# Fitting a nanobody to the helices of P-II

The target is nitrogen regulatory protein P-II from Actinomycetota, a signalling protein that helps control nitrogen metabolism. Its binding site is a helical surface where small, nonpolar side chains lie among charged ones.

Target sequence: MKLITAVIKPQKLDDVKSALRAIGVKGITVSEVSGVGRQGGHVEVYRGAEYPIDLLSKIRFEILAETKDVQPIIDAIVKSAATGQIGDGKIWVTAVEEVVRVRTGERGSAAV

Starting nanobody: QWQLVESGGGLVQAGGSLRLSCTASGFTVNKEDMGWYRQTAGNEREWVAFIFKKGFELYADSVKGRFTISRDNAKNTVYLQMNSLKPEDTAVYYCAAIREDARDGDEFTYYWGQGTPVTVSS

Folding the sequences together gives this model.
Amino acid sequence: MKLITAVIKPQKLDDVKSALRAIGVKGITVSEVSGVGRQGGHVEVYRGAEYPIDLLSKIRFEILAETKDVQPIIDAIVKSAATGQIGDGKIWVTAVEEVVRVRTGERGSAAV
Amino acid sequence: QWQLVESGGGLVQAGGSLRLSCTASGFTVNKEDMGWYRQTAGNEREWVAFIFKKGFELYADSVKGRFTISRDNAKNTVYLQMNSLKPEDTAVYYCAAIREDARDGDEFTYYWGQGTPVTVSS
């Protein structure tokens, strides 16, 4: 089992959801997050002092998947979320040792 | 009432090409997410290629570089161009449209065609 985590531009939320739906992805968790990447923050100057601007808002997707499904899911997110501009985000994959469905106690693939 | 009609299936030699067509009625193909699925005996339908209303495309790894999805809005038709066909591409191919159920926001309905069989011989 793998956990796919994607951080994307907020305006791409619906496009990514549609792409994941079309390929049959289930068990998507979405959250709002803040971050700084290569886009960077802004600096405002007031009376000669610099005031850095805070983090930029992004959307985070978290998806549990079998290893064979990881590349199709990554491709779907990239195709639906990419604009070609700085700030498009990142996807990373982590190994998951155990998945348990809270309602039933089912484990592993059966839990997803 | 939404209807989808597939055509273009048949028997072809390995390495050959086919173009599948899916003509829609009851809706406009560029306003919905549409795609192709395929099914072999005893297996679940599997996703093959998809074109989204916003125009981006997805392909299953097994068909990337060989299959191309497209749409012709004037004919209200979605195509699947299948090149370099392999015996493992043998399946019944189904056109689908996905409609979001606005009432719940998280629900959707698949509309299916009748399927068009494709056989690739070695």

Residues are numbered sequentially along each chain, not by an antibody scheme. All structures and changes in binding described here come from computation rather than experiment. Each step mutates the best nanobody so far, called the baseline, and is compared with it.

## Around target Ala22 and Arg21

Step 1 changes Phe50 to Val and Glu57 to Thr, both in the binder's CDR2 loop. The pair ranks better and becomes the baseline. Val50 rests against target Ala22, as the ring did. Glu57 only grazed target Lys79, whereas Thr57 hydrogen-bonds to it through its own backbone.

Neighbours adjust too. Binder Trp47 gains a hydrogen bond to the backbone of target Ile23, Asp61 meets target Pro72, Leu58 trades target Ala19 for Asp75, and Phe52 leaves target Ser18. The binder seems to settle differently, though neither mutation can be credited alone.

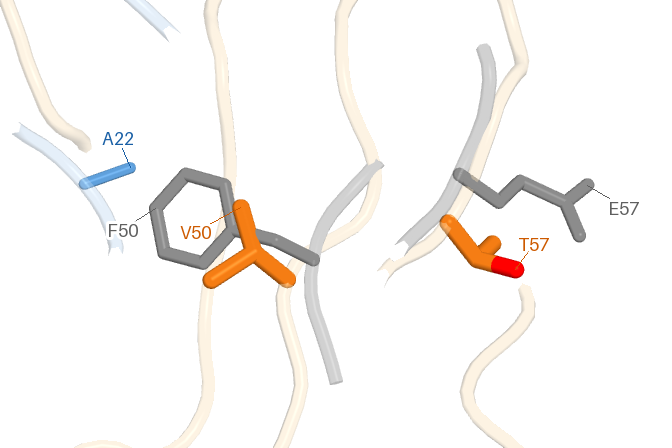
Phe50 to Val and Glu57 to Thr are shown with target Ala22, with old side chains gray, new ones orange and target residues blue. Throughout, dashed lines are the polar contacts of just the one model drawn; the text follows the consensus of the predictions, so the two can differ.

Step 2 changes Val50 to Trp and ranks far worse. Trp50 still touches target Ala22 and adds a hydrogen bond to its backbone, but the hydrogen bonds to target Ile23 and Lys79 disappear, as does Leu58's contact with target Asp75. The bulky indole probably wins its local bond by displacing its neighbours. Val50 stays.

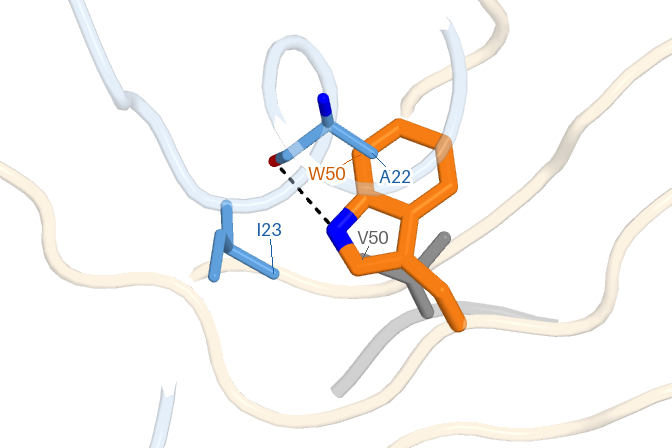
Val50 to Trp is shown beside target Ala22 and Ile23.

In step 3, Phe108 to Val in CDR3 leaves the ranking essentially unchanged and is not adopted. The ring lay against target Ser18 and Arg21. Valine keeps only Arg21, to which the backbone of binder Asp106 now forms a hydrogen bond. Loss and gain may roughly cancel.

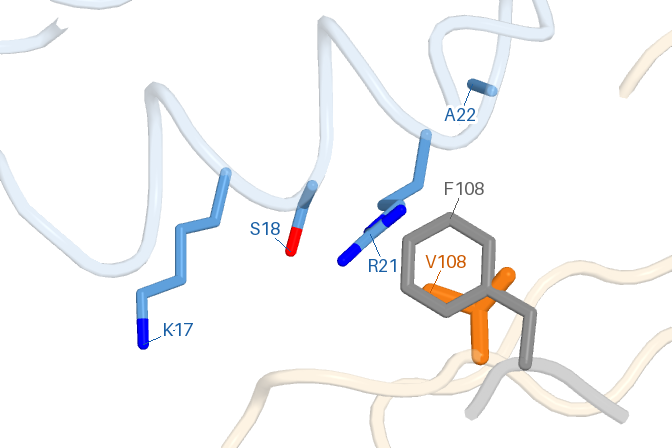
Phe108 to Val is shown with target Lys17, Ser18, Arg21 and Ala22.

## The CDR2 face

Step 4, Phe56 to Leu, is expected to reduce affinity sharply and is dropped. Phe56 covers target Lys79 and Ser80, while the leucine variant cannot be placed reliably on the target. A broad ring can lie along the hydrocarbon part of a lysine, and a branched side chain may be a poor substitute.

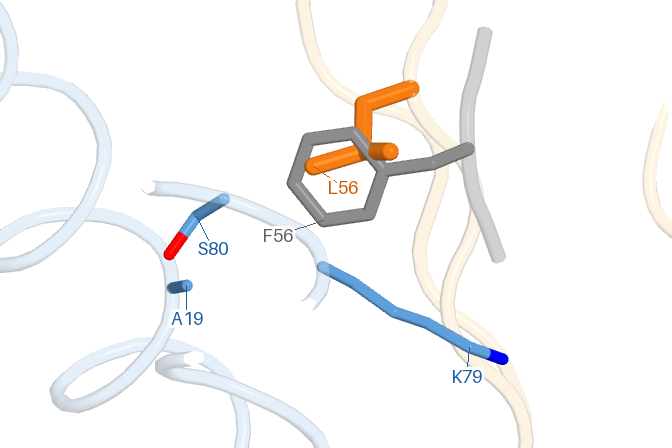
Phe56 to Leu is shown near target Ala19, Lys79 and Ser80.

Changing Lys54 to His in step 5 ranks far worse, so lysine remains. It leans on target Asp15 and forms a salt bridge with it. The variant's position is uncertain, but histidine, shorter and mostly uncharged at neutral pH, is unlikely to preserve that pairing.

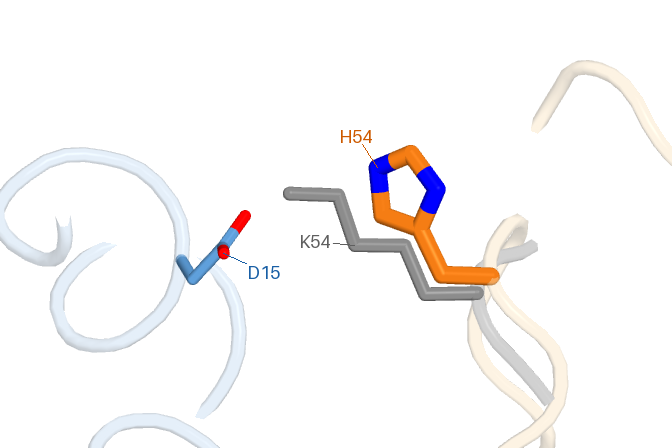
Lys54 to His is shown with target Asp15.

Step 6 takes Val50 to Lys, which ranks far worse and is discarded. Valine makes nonpolar contact with target Ala22, and with lysine no dependable complex emerges. A likely cost is burying a long, charged side chain without an acidic partner.

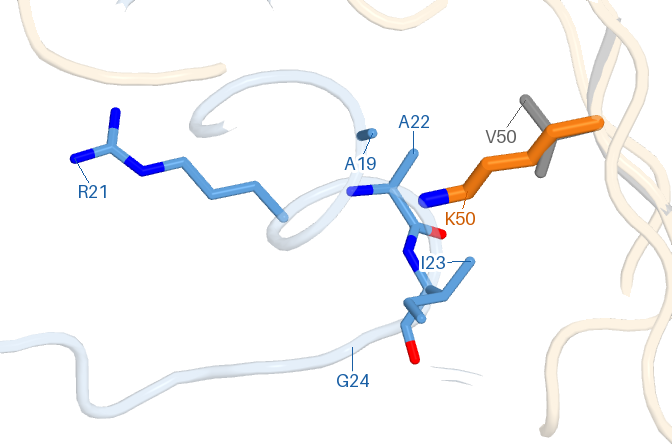
Val50 to Lys is overlaid on the earlier design's pose, with target Ala19, Arg21, Ala22, Ile23 and Gly24.

Step 7 combines Phe52 to Gln, Thr57 to Asp and Leu58 to Asn. The set is expected to reduce affinity greatly, and the baseline stands. Phe52 covers target Ala19 and Ala22, Thr57 bonds to target Lys79, and Leu58 sits against target Asp75, Ala76 and Lys79. The variant has no trustworthy arrangement. Polar amides plausibly suit the alanines poorly, although the mutations' effects cannot be separated.

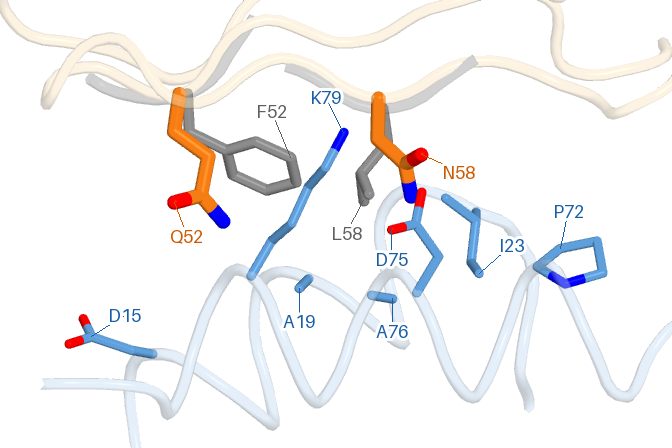
Phe52 to Gln and Leu58 to Asn are overlaid on the earlier design's pose, among target residues including Ala19, Asp75, Ala76 and Lys79.

## CDR3 and CDR1

Step 8 changes Ile98 to Leu, Glu100 to Pro and Phe108 to Val. Together they are expected to enhance affinity, and all three are carried forward. Leu98 retains isoleucine's contact with target Ala22. Glu100 sat near the similarly negative target Asp14, whereas proline makes no lasting contact. Val108 again keeps target Arg21 and gives up Ser18, while binder Asp106 gains its backbone bond to target Arg21.

Since Val108 alone made little difference, the gain probably involves the other mutations. Relief of charge repulsion is a plausible cause, but it is not tested separately.

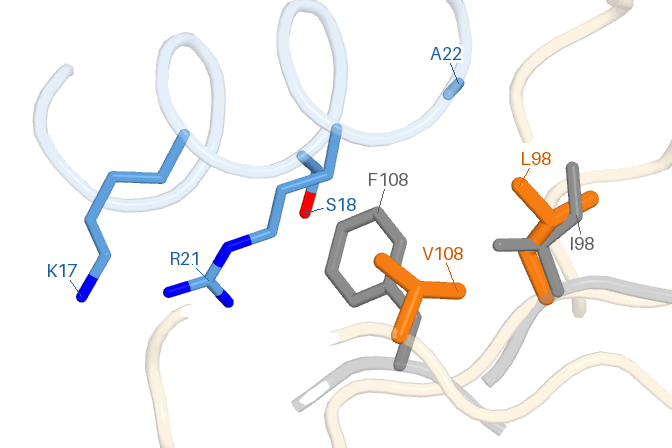
Phe108 to Val and Ile98 to Leu are shown with target Lys17, Ser18, Arg21 and Ala22.

With Asp33 to Trp in CDR1, step 9 ranks far worse and is set aside. Aspartate only brushes target Ser18, and the variant's placement is unresolved, so contacts explain little. There may simply be no room for tryptophan.

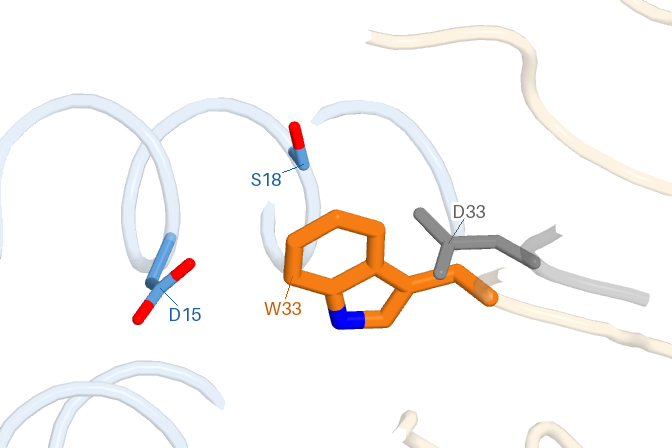
Asp33 to Trp is shown near target Asp15 and Ser18.

## The patches at target Ala76 and Arg21

Step 10 brings together Phe56 to Leu, Leu58 to Ile and Glu107 to Arg. The result ranks far worse, and none is kept. In the baseline, Phe56 meets target Lys79 and Ser80, Leu58 now lies against target Ile23, Asp75 and Ala76, and Glu107 hardly reaches target Arg21. The new contacts cannot be modelled with confidence. Leu56 was already damaging alone, so this says little about its companions.

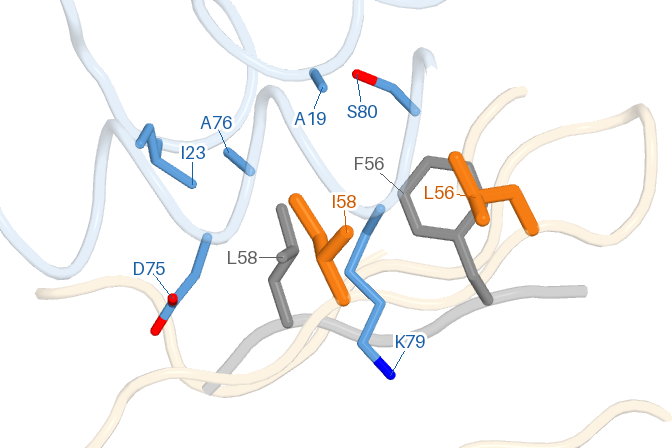
Leu58 to Ile and Phe56 to Leu are shown with target Ala19, Ile23, Asp75, Ala76, Lys79 and Ser80.

Step 11, Leu58 to Phe, is expected to reduce affinity substantially. Leucine fits among target Ile23, Asp75 and Ala76, whereas phenylalanine yields no convincing complex. Both are hydrophobic, which suggests a limit on size or shape. Leu58 is retained.

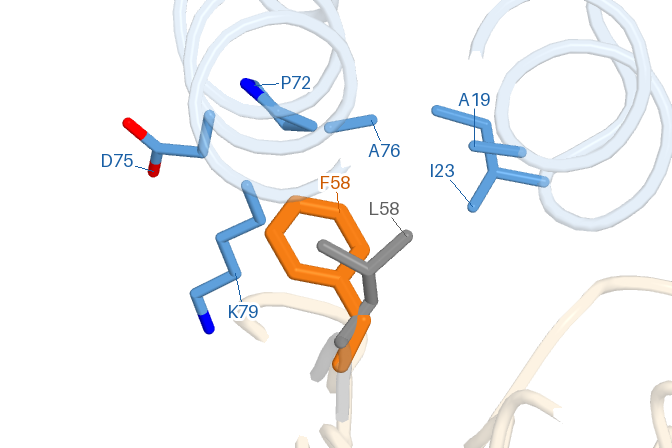
Leu58 to Phe is shown among target Ala19, Ile23, Pro72, Asp75, Ala76 and Lys79.

Step 12 changes Tyr110 to Asp in CDR3, ranks better and sets a new baseline. Tyrosine initially hydrogen-bonded to the backbone of target Arg21, but by now it only skims that residue and Ala22. Aspartate forms a salt bridge with the arginine. The backbone of binder Arg99 also bonds to target Arg21, while binder Asp106 and Val108 lose their contacts with it. Replacing a marginal contact with a complementary charge likely outweighs those losses.

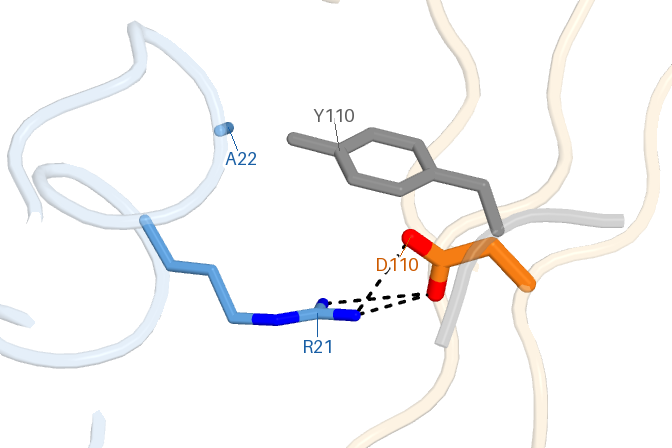
Tyr110 to Asp is shown beside target Arg21 and Ala22.

## Between target Ala19 and Lys79

Step 13 takes Phe56 to Glu and ranks far worse, leaving the baseline as it is. The ring's packing against target Lys79 and Ser80 gives way to an uncertain placement. Glutamate could in principle pair with the lysine, but a nearby opposite charge apparently cannot make up for the lost aromatic surface.

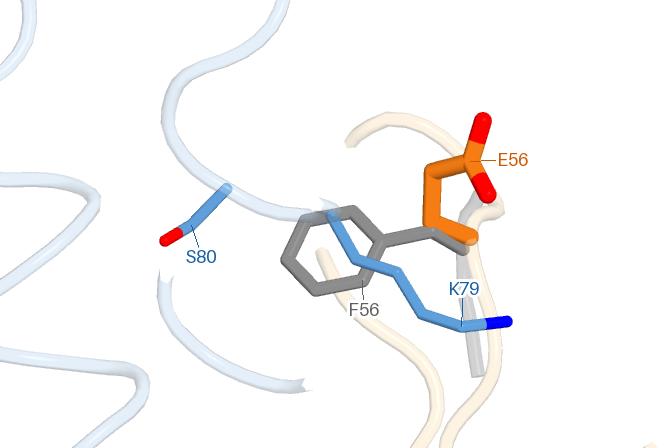
Phe56 to Glu is shown with target Lys79 and Ser80.

In step 14, Phe52 to Met is expected to enhance affinity and joins the baseline. Methionine keeps the ring's contacts with target Ala19 and Ala22 and also reaches Ser18. Binder Phe56 gains target Ala19, and in this comparison Leu58 gains target Ile23 while leaving Lys79. Binder Lys64 loses its salt bridge to target Asp75. A flexible, nonpolar chain may follow the helix more closely than a rigid ring.

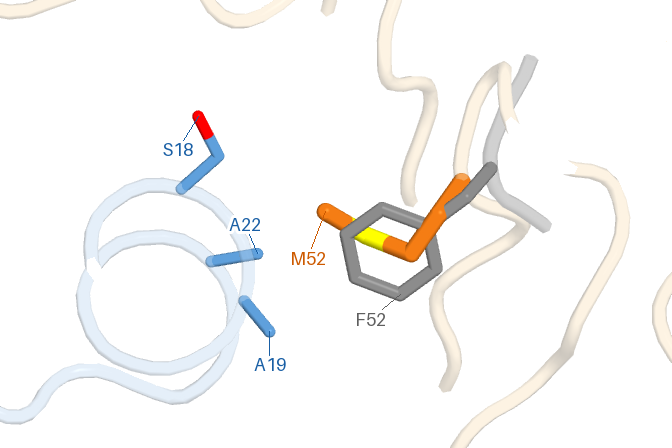
Phe52 to Met is shown against target Ser18, Ala19 and Ala22.

Step 15 combines Thr57 to His, Leu58 to Ile and Leu98 to Met. It ranks worse and is not carried forward. His57 preserves the bond to target Lys79, which uses the binder's backbone. Ile58 holds target Ile23 and Ala76 but loses Asp75, and Met98 lacks leucine's steady contact with target Ala22. Either packing loss could contribute.

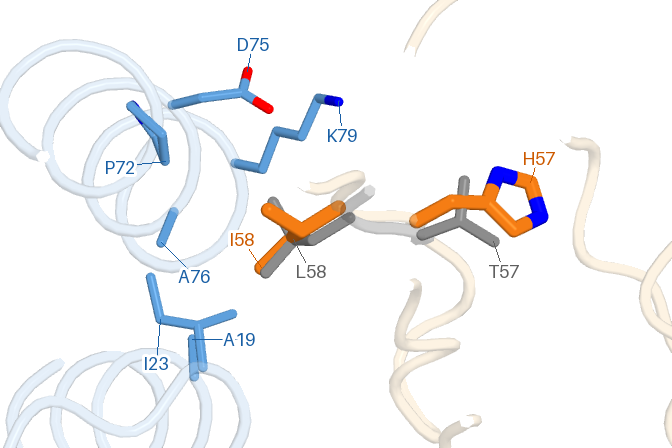
Leu58 to Ile and Thr57 to His are shown with target Ala19, Ile23, Pro72, Asp75, Ala76 and Lys79.

Step 16, Phe56 to Gln, ranks worse, so phenylalanine stays. Glutamine keeps target Lys79 but loses Ala19 and Ser80, while binder Leu58 regains target Lys79. The setback is milder than those with leucine or glutamate on earlier baselines. Taken together, they suggest that the ring's shape matters more than hydrophobicity alone.

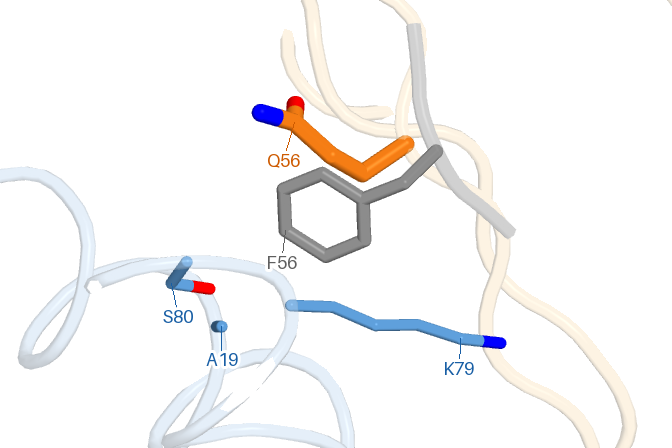
Phe56 to Gln is shown near target Ala19, Lys79 and Ser80.

## The whole interface

The best design is the one from step 14, carrying Val50, Met52, Thr57, Leu98, Pro100, Val108 and Asp110. It ranks far better than the start, and its interface is predicted with confidence.

Final nanobody: QWQLVESGGGLVQAGGSLRLSCTASGFTVNKEDMGWYRQTAGNEREWVAVIMKKGFTLYADSVKGRFTISRDNAKNTVYLQMNSLKPEDTAVYYCAALRPDARDGDEVTDYWGQGTPVTVSS

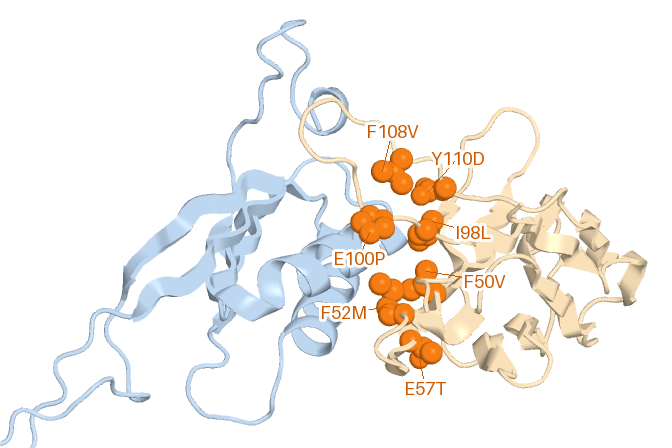
The final complex shows the target in pale blue and the binder in pale orange, with side chains that differ from the start as orange spheres.

The predictions favor a nonpolar centre of moderate bulk. Binder Val50, Met52 and Leu98 surround target Ala22, Leu58 fits against target Ile23 and Ala76, and aromatic Phe56 spans target Ala19, Lys79 and Ser80. The framework contributes too, with Trp47 against target Ile23 and Pro72, and Tyr37 bonded to the backbone of target Ala22.

Around that centre, they favor matched polar partners: Lys54 for target Asp15, Asp101 and Asp110 for target Arg21, and backbone hydrogen bonds from Thr57 and Arg99 to target Lys79 and Arg21, respectively.

On the binder, they disfavor tryptophan at 33 or 50, lysine at 50, phenylalanine at 58, and loss of the charge at 54 or the ring at 56. More tentatively, they argue against polar replacements at 52 and 58, and against an acidic side chain near target Asp14.